# Designing a nanobody against a winged helix-turn-helix domain

The target is a winged helix-turn-helix domain-containing protein from Gemmiger, and the sequence used here may be just one domain of it. The site combines an exposed helical face with neighbouring loops and the two ends of the chain.

Target: MTTTEYQLFITLLDHSGHICSRNFLLASAWHITVPIQTRTVDVHIAKLRKKLDLGPDDLKTVMGRGYALSG

Starting nanobody (VHH): QVQLQESGGGLVQAGGSLRLSCAASGTSSRVLLEGWYRQAPGKERELVAGILKRGRTVYADSVKGRFTISRDNAKNTVYLQMNSLKPEDTAVYYCAVRQKDPDRPYYAKVYWGQGTQVTVSS

Co-folded model of the target and the binder:
């Protein structure tokens, strides 16, 4: 797990049970505070799912809202 | 109050092994992650390994396949077995516990041990 993958994971873990928006995740893990359209979060979510063997019920995509780690 | 006590550090030759222990007290049922971090002089503290409440493990890429994290629930103790040690593994190793903040749901609080020195000579 890279440093960025860890920061993304720990952000999701610290807020487990809540939906984290892509903009929130960009700010928390990448320190990008302006709204931008990017697949950076989506790519890293895919890396986390693979590396941690997480299913859709563990690390959820909530369409139009973001991602949530189950609580 | 959460208290963490590391032990098992020391001096070892490259290729050798060490086992670190982290005895915990005062932890709650809301533990999210227990882990080991390390900090070499002049560098940022970095994740080494972690174990989630359901037993799933995570490893930094630099230690994967060489280090193993495990836990003994009866002793409330987390272990880091470090094999095939390299000089670049030289650092102070810290255990940490992340648990839900009881006063702020959806936030975590991190508790750190005092650290144990690991020195790997070539």
């Amino acid at each position: 797990m890279t440093t960025t993958e860890y920061q993304l994971f720990i952000t999701l873990l610290d807020h487990s049970g809540h939906i984290c928006s892509r903009n929130f995740l960009l700010a928390s893990a990448w320190h990008i505070t302006v709204p931008i359209q990017t697949r950076t979060v989506d790519v890293h979510i895919a890396k986390l799912r693979k590396k941690l063997d997480l299913g859709p019920d563990d690390l959820k995509t909530v369409m139009g809202r973001g991602y949530a780690l189950s609580g | 109050q959460v208290q963490l006590q590391e032990s098992g550090g020391g001096l070892v030759q490259a290729g050798g092994s060490l086992r670190l222990s982290c005895a915990a007290s005062g932890t709650s049922s809301r533990v999210l992650l227990e882990g080991w971090y390390r900090q070499a002089p002049g560098k940022e503290r970095e994740l080494v390994a972690g174990i989630l409440k359901r037993g799933r493990t995570v490893y930094a890429d630099s230690v994967k396949g060489r280090f193993t994290i495990s836990r003994d629930n009866a002793k409330n103790t987390v272990y880091l077995q470090m094999n095939s040690l390299k000089p670049e593994d030289t650092a102070v190793y810290y255990c940490a516990v992340r648990q839900k903040d009881p006063d702020r749901p959806y936030y975590a609080k991190v508790y750190w041990g005092q650290g144990t020195q690991v020195t790997v000579s070539s």

Residues are numbered sequentially along each chain, without an antibody numbering scheme. All structures and binding outcomes here are computed predictions, and none is an experimental measurement.

At the start, the binder's Tyr37 and Leu47 rest on target Tyr6, while its Leu32 and Leu52 cover target Phe9 and Leu13 between them. Binder Arg98 lies against target Ile10 and forms a salt bridge with Asp14. Each candidate carries one change to the template, the best design so far, and is compared with it.

## The rim of the site

With K53R, the predicted hold of the binder on the target is about the same. In CDR2, Lys53 only grazes target Gly71, whereas arginine hydrogen bonds to that residue's backbone. Elsewhere, the salt bridge from binder Asp61 to target Lys51 disappears, which may offset the gain. The template keeps lysine.

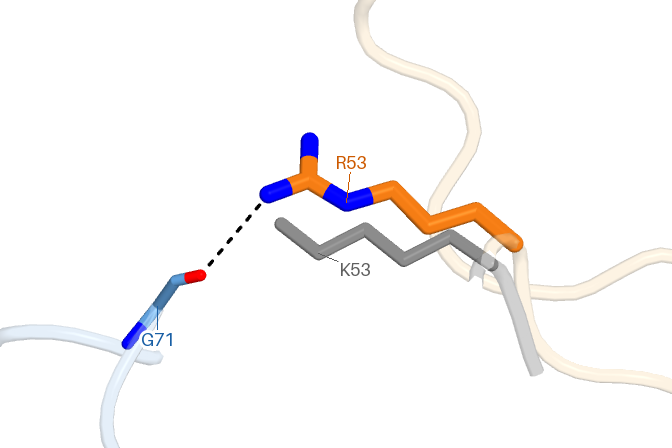
K53R beside target Gly71, with the old side chain in gray, the new one in orange and the target in blue. The close-ups each come from a single predicted structure, whose polar contacts are dashed; the text counts only contacts that most of the models share.

The Y106F variant shows essentially unchanged predicted binding. Tyr106, in CDR3, lies against target His18. Phenylalanine keeps that contact and adds packing and a backbone hydrogen bond with His15, while the binder loses contacts with target Leu13, Lys51 and Leu52. The tyrosine hydroxyl seems dispensable, but removing it brings no advantage, so tyrosine stays.

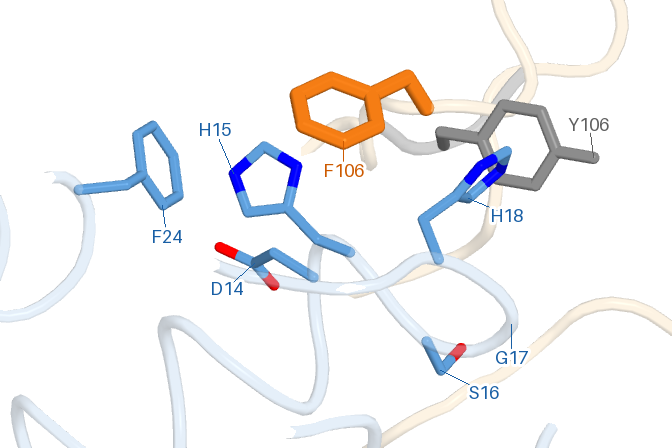
Y106F with target His15, His18 and their neighbours.

## The helical face and its surroundings

With A108G in place, the binder is expected to bind better. Ala108, in CDR3, presses against target Asp14, and glycine replaces that contact with a backbone hydrogen bond. Removing the methyl group may let the main chain approach the carboxylate.

The wider interface adjusts too. Binder Leu33 gains target Phe9, Arg54 gains Gly71, and Leu47 moves from Tyr6 to Met1, while binder Leu52 and Val58 lose Leu13 and Met1 respectively. A108G enters the template.

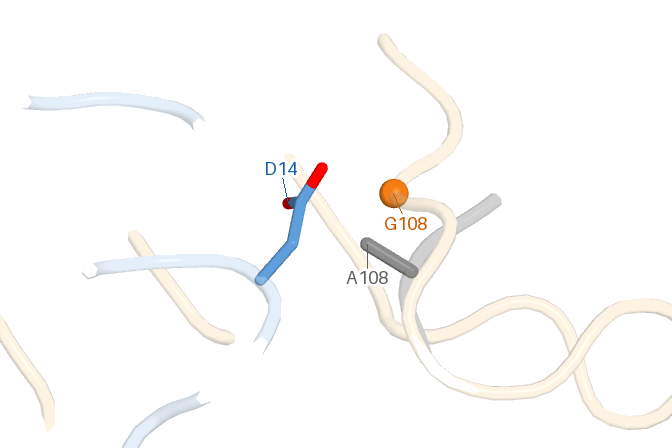
A108G next to target Asp14.

With L33V, the modelled hold loosens sharply. Leu33, in CDR1, spans target Phe9 and Leu13. Valine touches only Leu13, and the binder shifts on the target. Both side chains are hydrophobic, so the likely problem is that the shorter valine cannot cover the whole patch. Leucine stays.

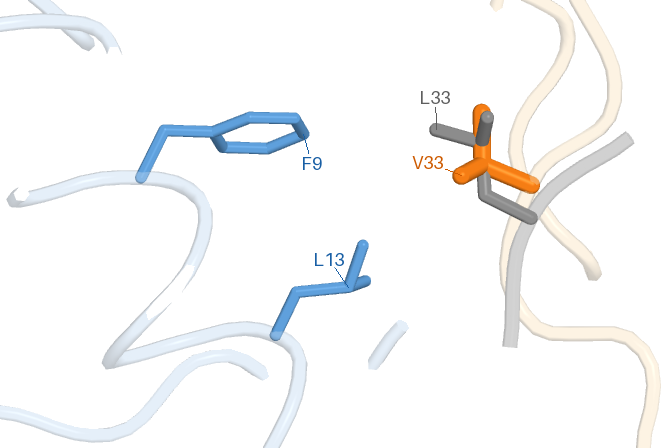
L33V with target Phe9 and Leu13.

The G108Y variant shows poorer predicted binding and is set aside. The backbone hydrogen bond to target Asp14 disappears, and the binder adopts a different pose, with tyrosine lying against Ser16, Ser70 and Gly71 and hydrogen bonding to the backbone of the latter two. Since glycine also outperforms alanine, the close approach to Asp14 seems to leave little room for a side chain.

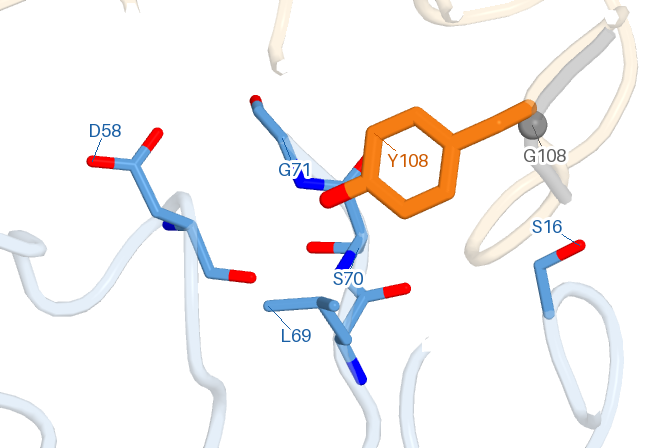
G108Y near target Ser16, Ser70 and Gly71, with the old binder laid onto the new pose.

## The charged contacts of CDR2 and CDR3

With R54Y, the binder is predicted to bind worse. Arg54, in CDR2, rests against target Gly71 and hydrogen bonds to its backbone. Tyrosine makes similar contacts with Ser70 instead, but a rigid, neutral ring may suit this end of the target chain less well than a flexible, charged group. Arginine stays.

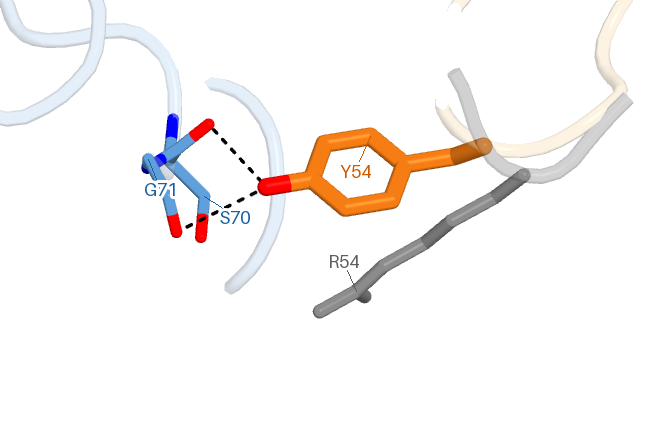
R54Y near target Ser70 and Gly71, with the old binder laid onto the new pose.

With R98Y, the computed hold weakens greatly. In CDR3, Arg98 does two jobs, lying against target Ile10 and pairing its charge with Asp14. Tyrosine offers bulk and a hydroxyl but cannot form the salt bridge. The variant has no reliable pose from which to read new contacts, and it is dropped.

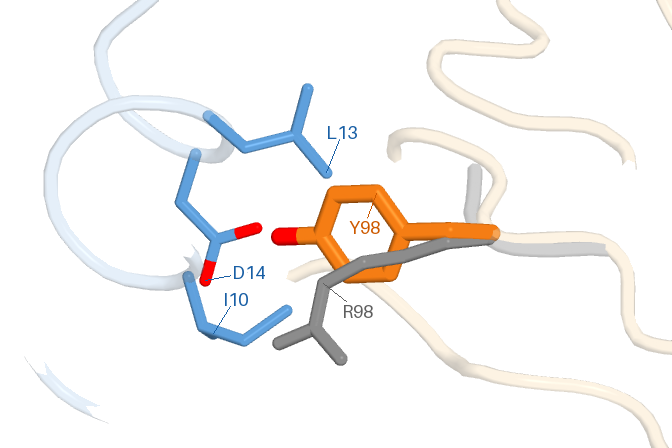
R98Y near target Ile10, Leu13 and Asp14, with the variant laid onto the earlier design's pose.

The R98L variant shows much poorer predicted binding, again without a dependable pose. Leucine could in principle match the hydrophobic surface of target Ile10, but it offers nothing to Asp14. Both neutral replacements fare badly, suggesting that arginine's charge and reach matter here. Arg98 stays.

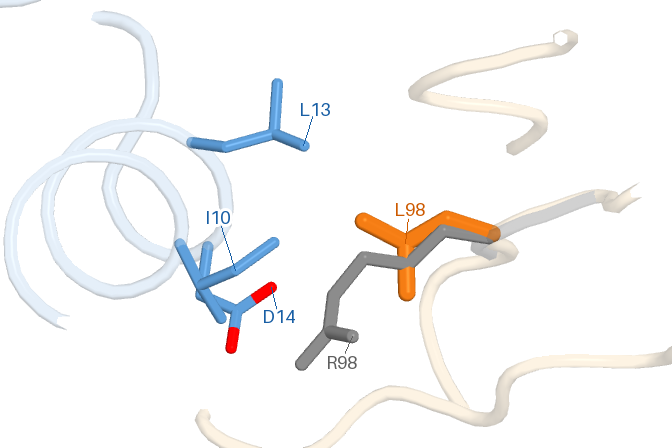
R98L near target Ile10, Leu13 and Asp14, with the variant laid onto the earlier design's pose.

With R56Y in place, the binder is expected to bind far worse. In the template, Arg56 of CDR2 hydrogen bonds to the backbone of target Asp53 and lies against Asp58, with which it forms a salt bridge. The tyrosine variant cannot be placed with confidence, plausibly because this acidic loop needs a positive partner. It is not carried forward.

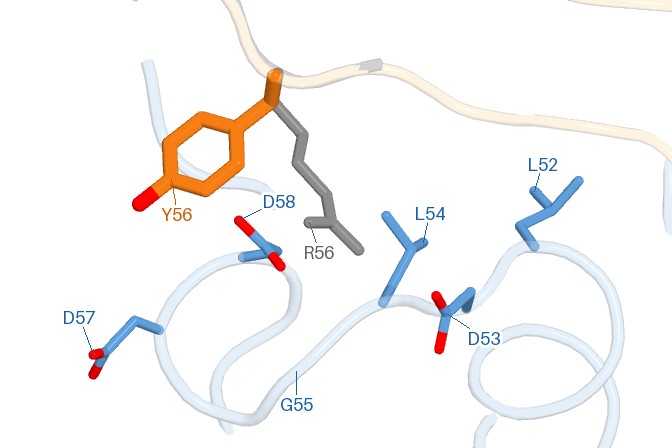
R56Y near target Asp53 and Asp58, with the variant laid onto the earlier design's pose.

With R54K, the predicted hold loosens. Lysine keeps the charge and still rests on target Gly71, but it lacks arginine's hydrogen bond. Binder Leu33 also loses target Phe9, and framework Lys64 loses its hydrogen bond to the backbone of target Lys51. Positive charge alone appears insufficient, and the template keeps arginine.

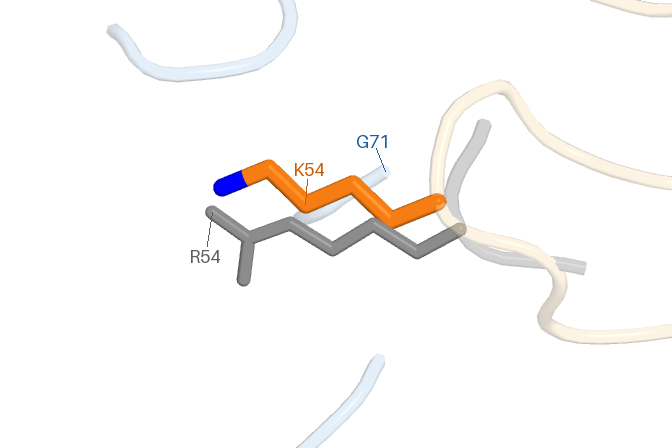
R54K beside target Gly71.

The R54M variant also shows poorer computed binding and is discarded. Methionine gives up the Gly71 contacts and only brushes target Asp58 and Ser70. Binder Tyr37 and Leu47 lose their packing against Tyr6 and Met1. All three replacements lack the hydrogen bond to Gly71, which suggests that arginine's guanidinium group is useful in this template.

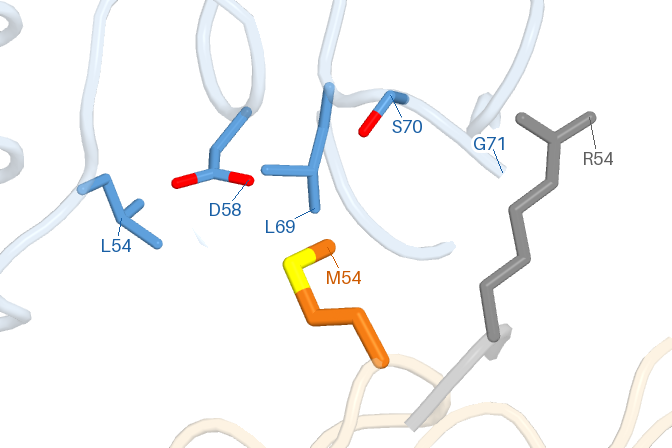
R54M with target Asp58, Ser70 and Gly71.

## The CDR3 loop near Asp14

With Y106H, the binder is predicted to bind worse, so tyrosine remains. Both Tyr106 in the current template and its replacement lie against target His15 and His18, so the contacts do not explain the difference. Given that phenylalanine is tolerated, a larger, less polar ring may suit this spot better than histidine's.

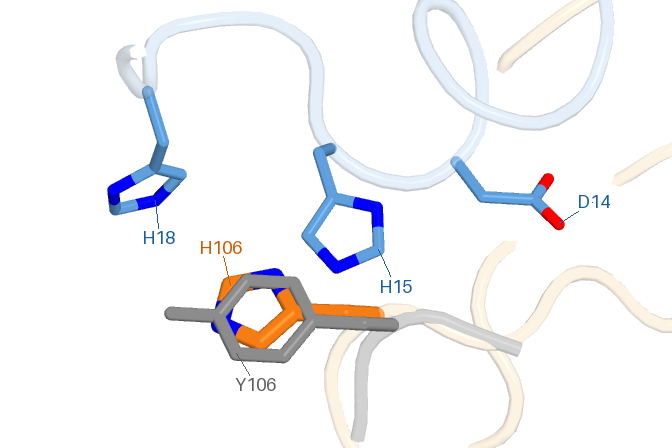
Y106H with target Asp14, His15 and His18.

With Y107E, the modelled hold tightens, and the change joins A108G in the template. Tyrosine and glutamate both make only glancing contact with target Asp14, and binder Arg54 stops packing against Gly71. Neither observation accounts for the gain, particularly as glutamate and aspartate carry the same charge. An indirect effect on the loop is possible.

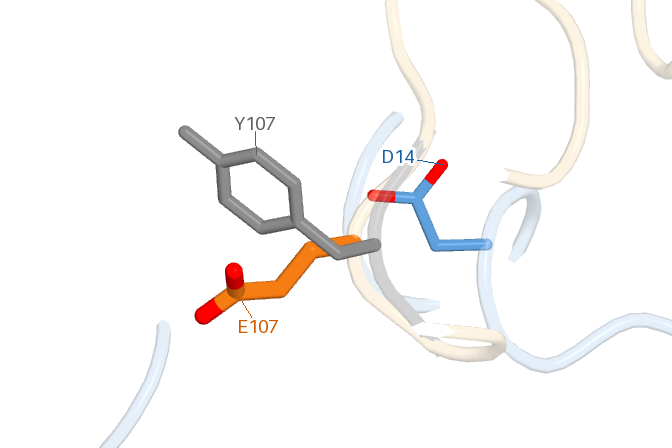
Y107E near target Asp14.

The D101P variant shows much poorer predicted binding and is dropped. Neither residue makes steady contact with the target. Binder Leu52 gains target Phe9 and Arg56 gains a salt bridge with Asp53, while Leu47 loses Met1 and Lys64 loses a hydrogen bond to the backbone of Lys50. Proline restricts the main chain and removes its amide hydrogen, so it may distort CDR3.

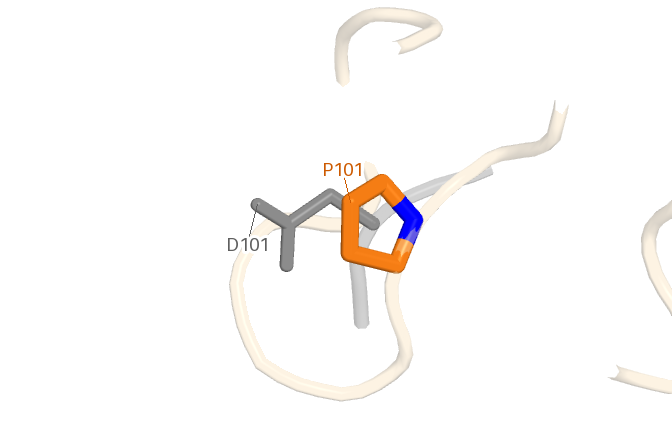
D101P, with the old binder laid onto the new pose and no target residue close enough to draw.

With P105D in place, the binder is expected to bind far worse. Pro105 only skims target Asp14, and aspartate makes no lasting contact. The pose shifts: binder Arg98 gains target Leu13, but hydrogen bonds are lost from Tyr37 to Tyr6 and from Lys64 to the backbone of Lys50 and Lys51. Proline may brace the loop, or the new charge may be unwelcome near Asp14. Proline stays.

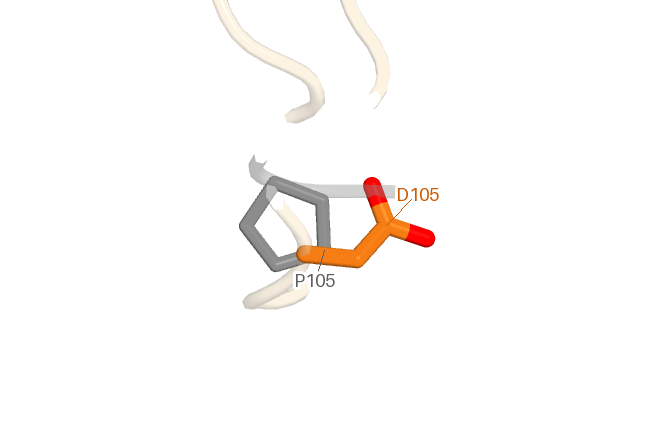
P105D, with the old binder laid onto the new pose and no target residue within drawing range.

## CDR2 and target residues 51 to 58

With R56K, the predicted hold tightens. Lysine preserves arginine's hydrogen bond to the backbone of target Asp53 and both its packing and its salt bridge with Asp58, and it adds packing against Leu54. Binder Leu52 gains target Phe9, although Lys64 loses its bond to Lys50. Unlike tyrosine, lysine keeps the charge, and its slimmer tip may fit this loop better than arginine's. R56K enters the template.

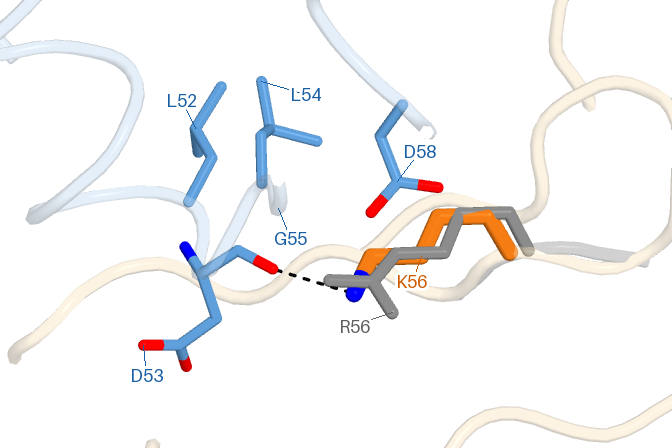
R56K with target Asp53, Leu54 and Asp58.

The Y59W variant shows poorer predicted binding. In CDR2, both the template's tyrosine and the bulkier tryptophan make only marginal contact with target Lys51 and Leu52. The contacts leave the decline unexplained, and tyrosine is retained.

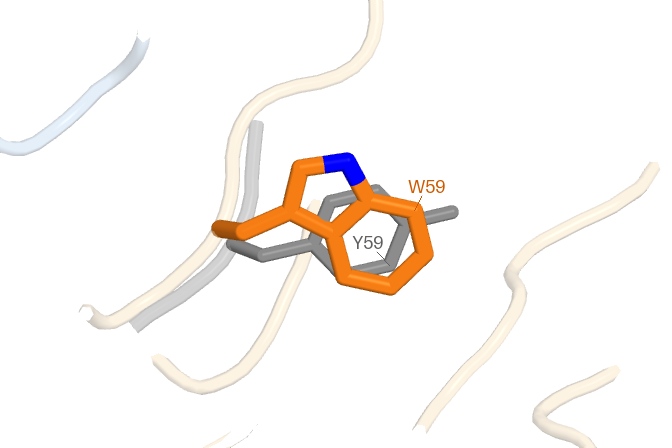
Y59W, with no target residue near enough to be shown.

## What the target wants from a binder

The best design carries R56K/Y107E/A108G. It is predicted to bind far better than the starting nanobody, with moderate confidence in the modelled interface.

Final nanobody: QVQLQESGGGLVQAGGSLRLSCAASGTSSRVLLEGWYRQAPGKERELVAGILKRGKTVYADSVKGRFTISRDNAKNTVYLQMNSLKPEDTAVYYCAVRQKDPDRPYEGKVYWGQGTQVTVSS

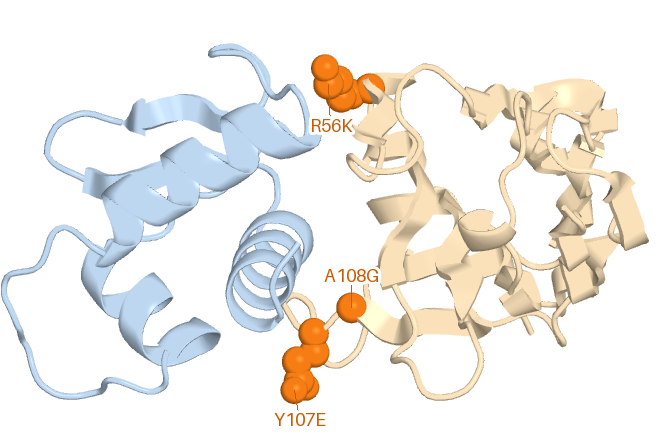
The final complex, with the target in pale blue, the binder in pale orange and the side chains that differ from the start as orange spheres.

The predictions favor hydrophobic cover for the target's helical face. Binder Leu32, Leu33 and Leu52 share Phe9 and Leu13, with leucine's reach preferred at position 33. Framework Tyr37 packs against and hydrogen bonds to target Tyr6, and Leu47 meets Met1.

They also favor positive partners for two target aspartates: Arg98 for Asp14 and Lys56 for Asp58. Glycine at binder position 108 lets the backbone bond to Asp14 as well, and tyrosine or phenylalanine at 106 suits target His15 and His18. Arginine is preferred at 54 and glutamate at 107, although neither has a firm contact in the final model.

The changes to avoid, by these predictions, are neutral replacements at binder positions 56 and 98, a shorter side chain at 33, and added bulk at 59 or 108. Asp101 and Pro105 are also best kept, since they appear to support the loop despite having little direct contact with the target.